Binder design against a DUF2383 domain-containing protein

Target sequence: MSYPEYQADLQRIHESEVYGRAVFDTAARLTRHRGRKAKWLALKALEEQTLQRYLDYMAQTGQSVIEPTGWALKGRAEGAALAAMPWRLAMTLVRNATGPFQEKFLRLKEHAKEEERAFFAYVYAHEKALEAFAEKELARDPDSLKAVESLLAG

Starting minibinder sequence: DDDDDDDDFNWDDFFNFFGIDPDFDFSEYDDDDDDDDDFVSLDEFKQVFESVISELESMGGDPSQVEQFREFYEFMLKIFRKFYGLDDDDDDD

Co-folded model of the target and the binder:
Amino acid sequence: MSYPEYQADLQRIHESEVYGRAVFDTAARLTRHRGRKAKWLALKALEEQTLQRYLDYMAQTGQSVIEPTGWALKGRAEGAALAAMPWRLAMTLVRNATGPFQEKFLRLKEHAKEEERAFFAYVYAHEKALEAFAEKELARDPDSLKAVESLLAG
Amino acid sequence: DDDDDDDDFNWDDFFNFFGIDPDFDFSEYDDDDDDDDDFVSLDEFKQVFESVISELESMGGDPSQVEQFREFYEFMLKIFRKFYGLDDDDDDD
Repeated sequence: MSYPEYQADLQRIHESEVYGRAVFDTAARLTRHRGRKAKWLALKALEEQTLQRYLDYMAQTGQSVIEPTGWALKGRAEGAALAAMPWRLAMTLVRNATGPFQEKFLRLKEHAKEEERAFFAYVYAHEKALEAFAEKELARDPDSLKAVESLLAG
Repeated sequence: DDDDDDDDFNWDDFFNFFGIDPDFDFSEYDDDDDDDDDFVSLDEFKQVFESVISELESMGGDPSQVEQFREFYEFMLKIFRKFYGLDDDDDDD
């Protein structure tokens, strides 16, 4: 609790994971292209892993978990929209959507106490991995999931 | 305009971030490697949005937020119709 925005930034982790899971789950469900569906599912798996790590962190630190009302609904709507768009447009939008989350999570990482550092670094790396995935898809790089898969492997 | 302000998550940021123009030509972004995968089912797409709107209304959601979802839904339907060649763009009664 080293700065005024800490609690809001911390809650934004919960919000972003519930939101992102809903985005990628819905996009995967609606997408018929087998390769693209698999990419959405990999992103969903990362959201699920990070949500579990967030819940573990809050339990370990004795902090109350607040349900992020409305974020799943927003994610379902936006996931459907992404699935309906041309792939390159969808990847542009995914890349751009990471920016606001990166700002808040970088602030958490920069102010992290020693015992918090690994978790907030992981949360920030999660957002950078989503950005990297989208950038590599736009570049037609066949290794686009590399950063995501690295985080999933541990 | 009036609904861009209350929370950390702003629907206007979504639209502004996309830079979406109703006349935007999506054909530059089209990928025709797989014919089966040119579209999402319009019916499945509608079901998702209608489900979201219904859930917002049943939760007693803010009328302004429900309105934002309806505007976004109408925008996406226009994109579907123009992108997939469905001509229904001006004929609302």

All structures and binding outcomes described here are predicted by computation, and none is measured.

1. True or false: with S41Y/F45W, the binder is predicted to bind less well than the running best, here the starting design? Result: False; it does about as well. Binder Tyr41 gains a backbone hydrogen bond with target Leu30 and lies against Arg32. Binder Trp45 keeps phenylalanine's contacts with target Ala80 and Ala84 and adds Leu30. Contacts lost by binder Phe9, Phe17 and Phe49 may offset these gains. The starting design stays.

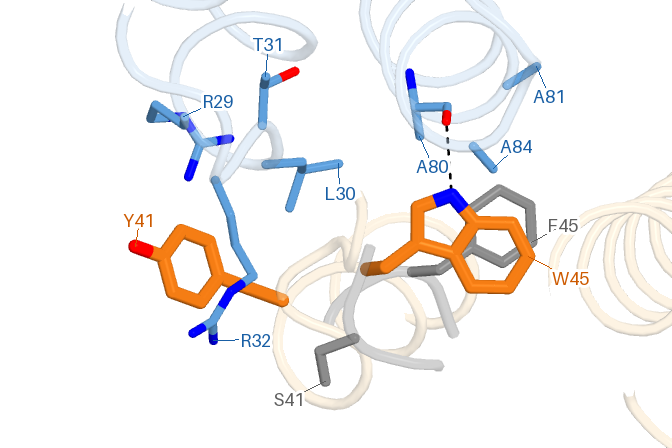
S41Y/F45W near target Leu30, Arg32, Ala80 and Ala84, with old side chains gray, new ones orange and target residues blue. Each close-up shows one of several predicted models, with close polar atoms joined by dashes; some don't hold up in repeat predictions, and the text doesn't count them.

2. Is a colleague right to expect poorer predicted binding from I20A/Y29L? Result: No, it is comparable, and neither replacement is kept. Binder Ala20 gives up a marginal contact with target Met85. Binder Leu29 loses target Pro86 but retains Arg88 and Leu89, so a smaller hydrophobic side chain seems adequate there.

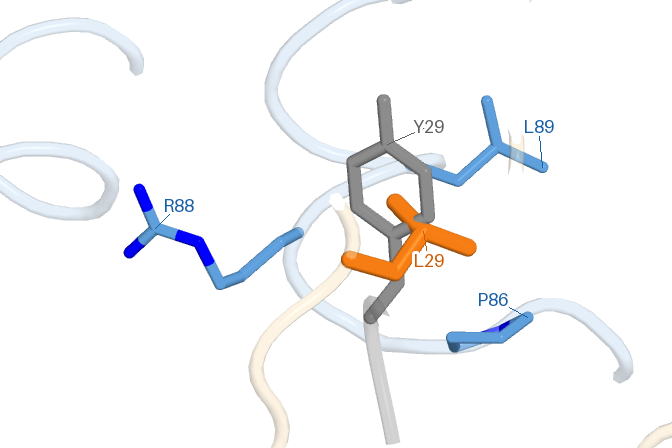
Y29L beside target Pro86, Arg88 and Leu89.

3. Is predicted binding gained or reduced with W11L? Result: Gained, by a large margin. Trp11, in the binder's first helix, only grazes target Lys74, and Leu11 makes no lasting contact. However, binder Phe17 now meets target Lys74, and binder Asp13 forms a salt bridge with that lysine despite nearing the target's like-charged Glu78. Removing the bulky ring may let this helix settle better. W11L is carried forward.

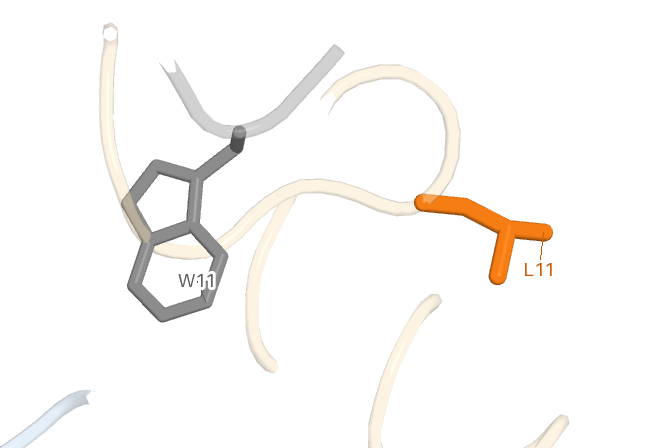
W11L, with the old binder overlaid on the new pose and no target residue close enough to show.

4. Plainly, does Y29W help or harm modelled binding? Result: It harms it greatly and is dropped. This binder loop residue keeps target Leu89 but loses Arg88, and the salt bridges from binder Asp6 and Asp13 to target Arg12 and Lys74 disappear. Since leucine is tolerated in trial 2, tryptophan may simply be too large.

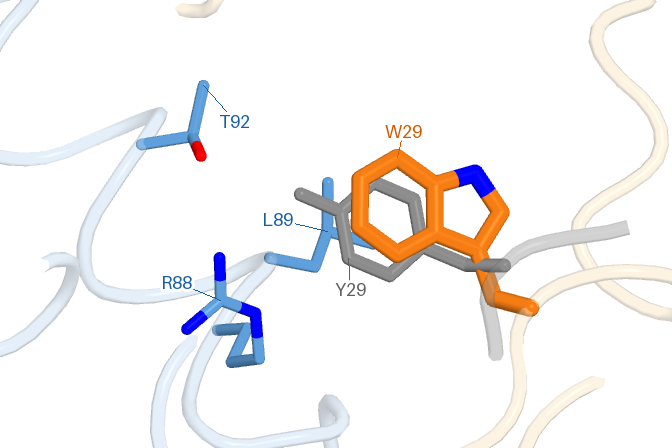
Y29W beside target Arg88, Leu89 and Thr92.

5. Suppose someone swaps in I20V/F72M: is that a predicted upgrade? Result: No, a large downgrade, and it is discarded. Shortening binder Ile20 removes its contact with target Leu93, while position 72, in the binder's third helix, remains peripheral. The binder shifts and loses the same salt bridges as in trial 4. Either replacement could be responsible.

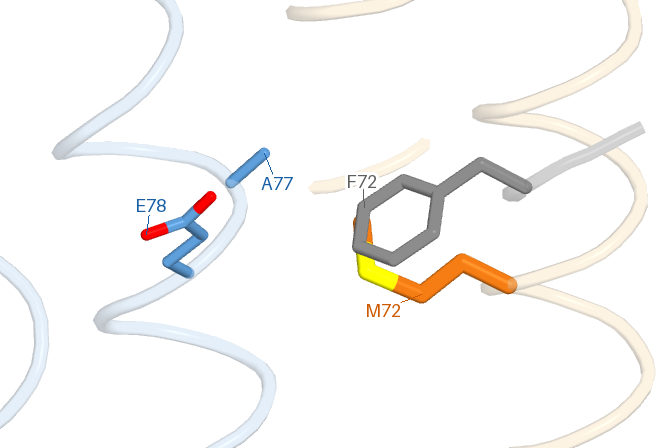
F72M near target Ala77 and Glu78.

6. True or false: D38W lowers predicted binding relative to the running best? Result: True, so it is not kept. Asp38, in a binder loop, touches target His33 and forms a salt bridge with Arg36, whereas tryptophan lies against target Met85 and Pro86. The large ring may sit awkwardly there, though the contacts alone do not establish the cause.

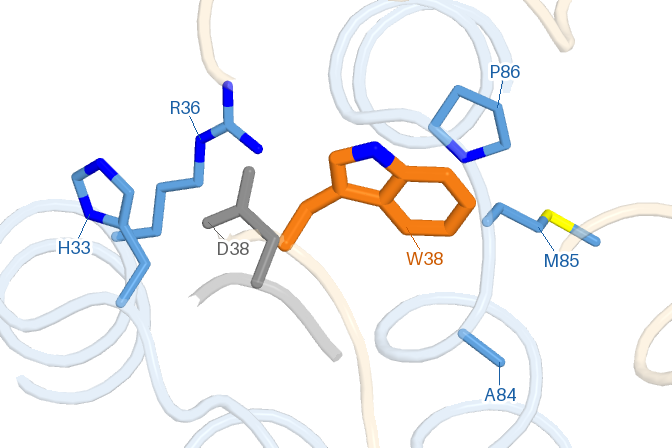
D38W among target His33, Arg36, Met85 and Pro86.

7. A colleague thinks N10S/D38H binds more poorly than the running best; does the prediction agree? Result: No, it is predicted to bind more strongly, and both replacements join W11L. Binder position 10 has no stable target contact before or after, and binder His38 gives up target His33 and Arg36. The contacts do not explain the gain, and neither replacement can be credited alone, but the Arg36 salt bridge appears dispensable.

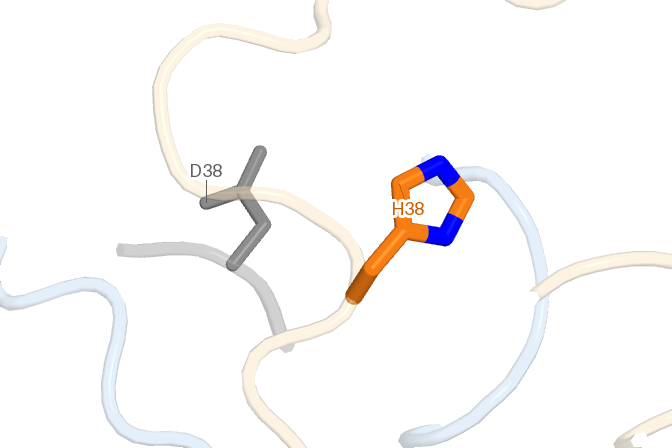
D38H, with the old binder overlaid on the new pose and no target residue near enough to draw.

8. Does D62S raise or reduce computed binding? Result: Neither; it is about unchanged. Both aspartate and serine at this binder loop position stay clear of the target, which probably explains why removing the charge matters little. The running best stands.

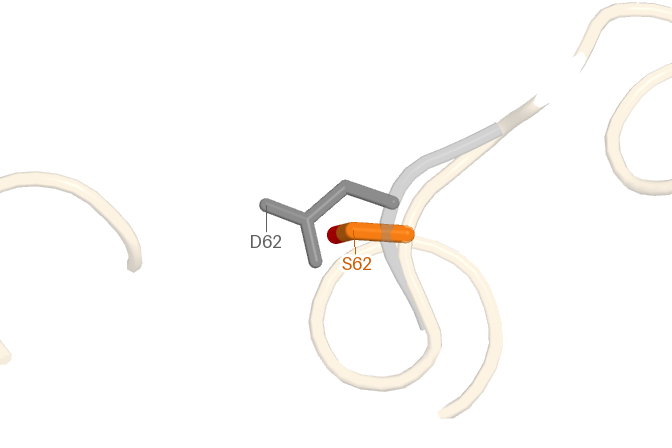
D62S, with no target residue close enough to show.

9. Put simply, does F26N/V48T help or harm predicted binding? Result: It harms it severely and is set aside. In the running best, binder Phe26 rests on target Leu89, and Val48, in the binder's second helix, nestles among target Thr26, Leu30, Arg76 and Ala80. The variant cannot be placed reliably. Polar groups probably suit these largely nonpolar contacts poorly, though the two effects cannot be separated.

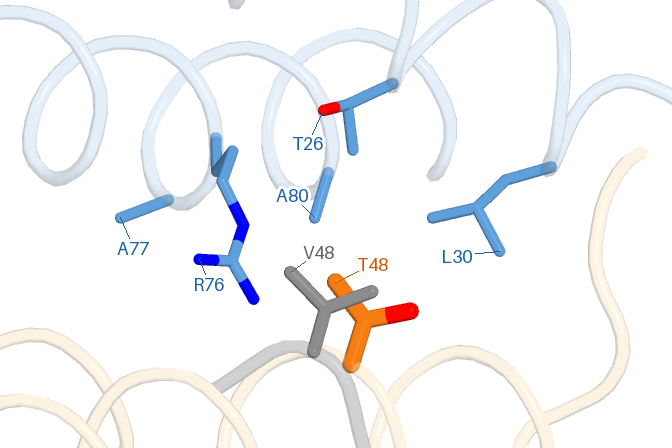
V48T with target Thr26, Leu30, Arg76 and Ala80.

10. Would swapping in F15M/F49Q upgrade modelled binding? Result: No, it is a downgrade and is not adopted. Binder position 15 has no lasting target contact either way. Binder Phe49 covers target Ala77 and Ala80, whereas glutamine hydrogen-bonds to the Ala77 backbone and leaves Ala80. That bond may not repay the lost hydrophobic cover, although F15M could also contribute.

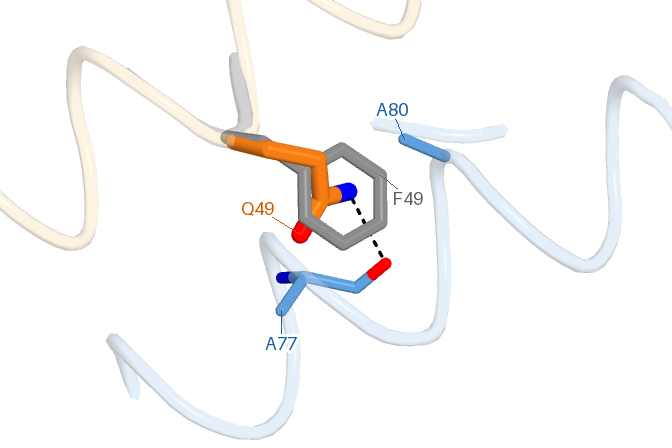
F49Q beside target Ala77 and Ala80.

11. True or false: with E55N, predicted binding falls below that of the running best? Result: True, far below, so binder Glu55 stays. From the second helix it leans on target Leu73 and forms a salt bridge with Arg76. Asparagine is shorter and uncharged, so it probably preserves neither interaction, but the variant yields no dependable structure to confirm this.

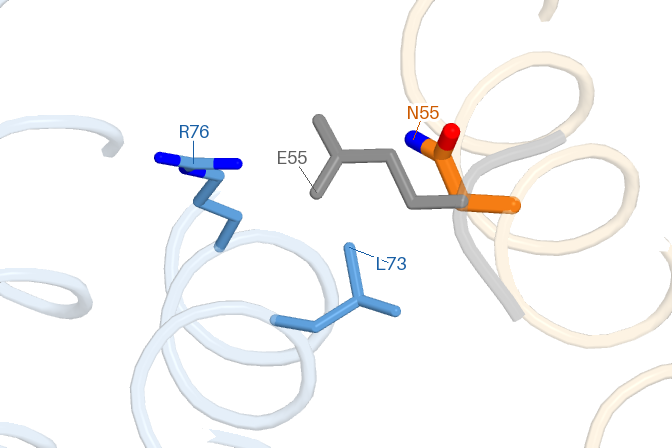
E55N with target Leu73 and Arg76.

12. Is it true, as a colleague suspects, that F17I weakens computed binding? Result: Yes, greatly, and it is rejected. Binder Phe17 sits among target Tyr19, Trp71, Lys74 and Phe101. With isoleucine, the binder's placement becomes uncertain. A shorter, branched side chain presumably cannot fill this aromatic site as a flat ring does.

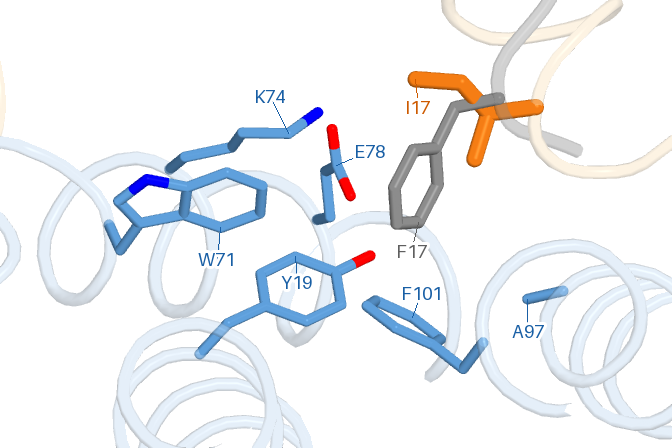
F17I with target Tyr19, Trp71, Lys74 and Phe101.

13. Is expected binding gained or reduced with F15M/F45A? Result: Reduced, leaving the running best in place. Binder Phe45 covers target Ala80 and Ala84, whereas alanine merely brushes target Leu30. Lost hydrophobic bulk is a plausible cause, consistent with tryptophan being tolerated in trial 1. Binder Met15 makes no stable contact, but it also appears in trial 10 and cannot be ruled out.

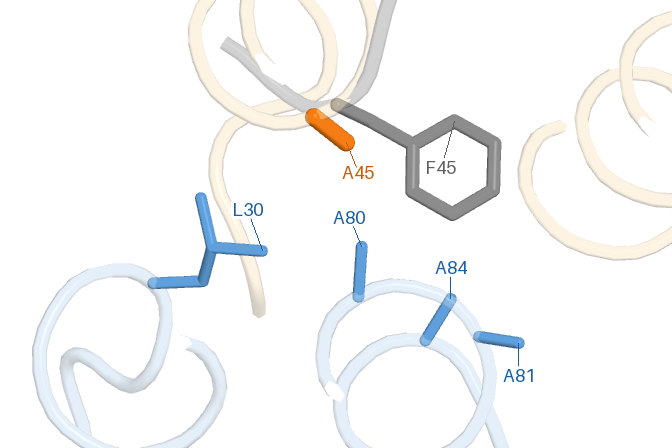
F45A near target Leu30, Ala80 and Ala84.

14. In plain terms, does F14L/D93Q help or harm predicted binding? Result: It harms it greatly and is not retained. Binder Leu14 keeps target Glu78 and adds Lys74, but binder Asp13 loses its salt bridge to that lysine, and binder Phe9 leaves target Leu73. The binder's terminal residue 93 stays off the target, so a disturbed first helix is the likelier, though unproven, cause.

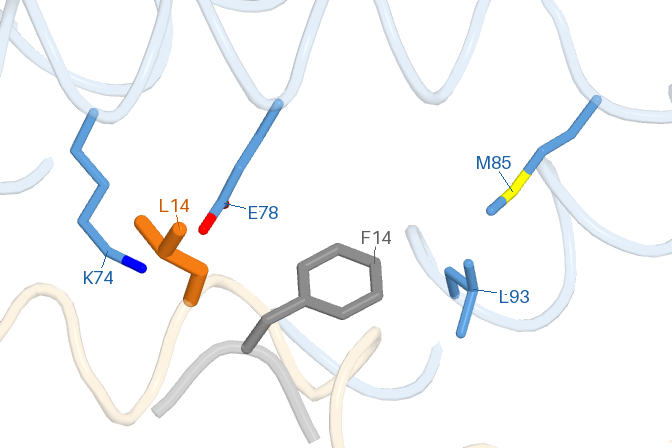
F14L near target Lys74, Glu78, Met85 and Leu93.

15. Suppose F18I/F45A goes in: would modelled binding improve? Result: No, it is a large downgrade, and the running best is unchanged. Binder Phe18 contacts target Glu78, Leu93 and Ala97, while binder Phe45 covers target Ala80 and Ala84. Without both rings, no reliable complex emerges. The drop exceeds that in trial 13, suggesting that F18I adds its own cost.

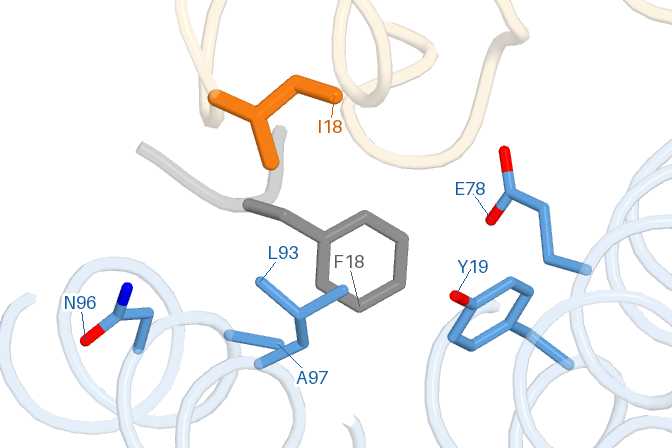
F18I, with the variant overlaid on the earlier design's pose, near target Glu78, Leu93, Asn96 and Ala97.

The best design overall carries N10S/W11L/D38H. It is predicted to bind far better than the start, with a confidently modelled interface.

Final sequence: DDDDDDDDFSLDDFFNFFGIDPDFDFSEYDDDDDDDDHFVSLDEFKQVFESVISELESMGGDPSQVEQFREFYEFMLKIFRKFYGLDDDDDDD

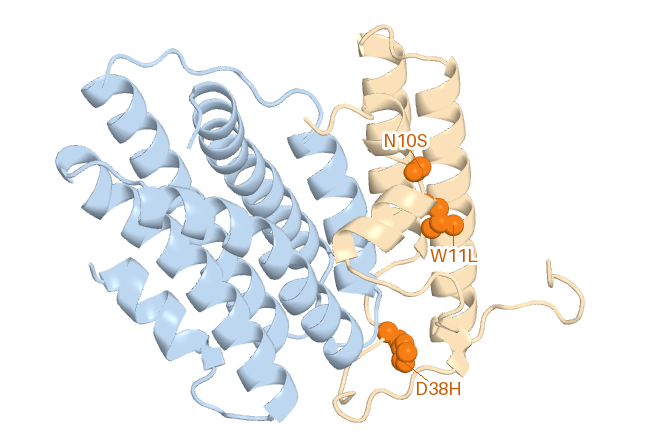
The final complex, with the target pale blue, the binder pale orange and the N10S/W11L/D38H side chains as orange spheres.

The predictions favor broad hydrophobic cover of this target's helices. In the binder's first helix, that means an aromatic ring at Phe17 and probably at Phe14 and Phe18, with leucine preferred to tryptophan at position 11. In its second helix, paired replacements suggest large nonpolar side chains at 45 and 49 and a compact one at 48, facing target Leu30, Ala77, Ala80 and Ala84. Binder Phe26 and Tyr29 cover target Leu89, and leucine appears acceptable at 29.

Charge pairing supports this surface: binder position 55 favors a long acidic side chain facing target Arg76, and the bridge from binder Asp13 to target Lys74 accompanies the largest gain. The predictions argue against tryptophan at binder positions 11, 29 and 38, and against making the central hydrophobic residues smaller or more polar. Residues beside the interface also deserve attention, since none of the retained replacements makes a steady target contact itself.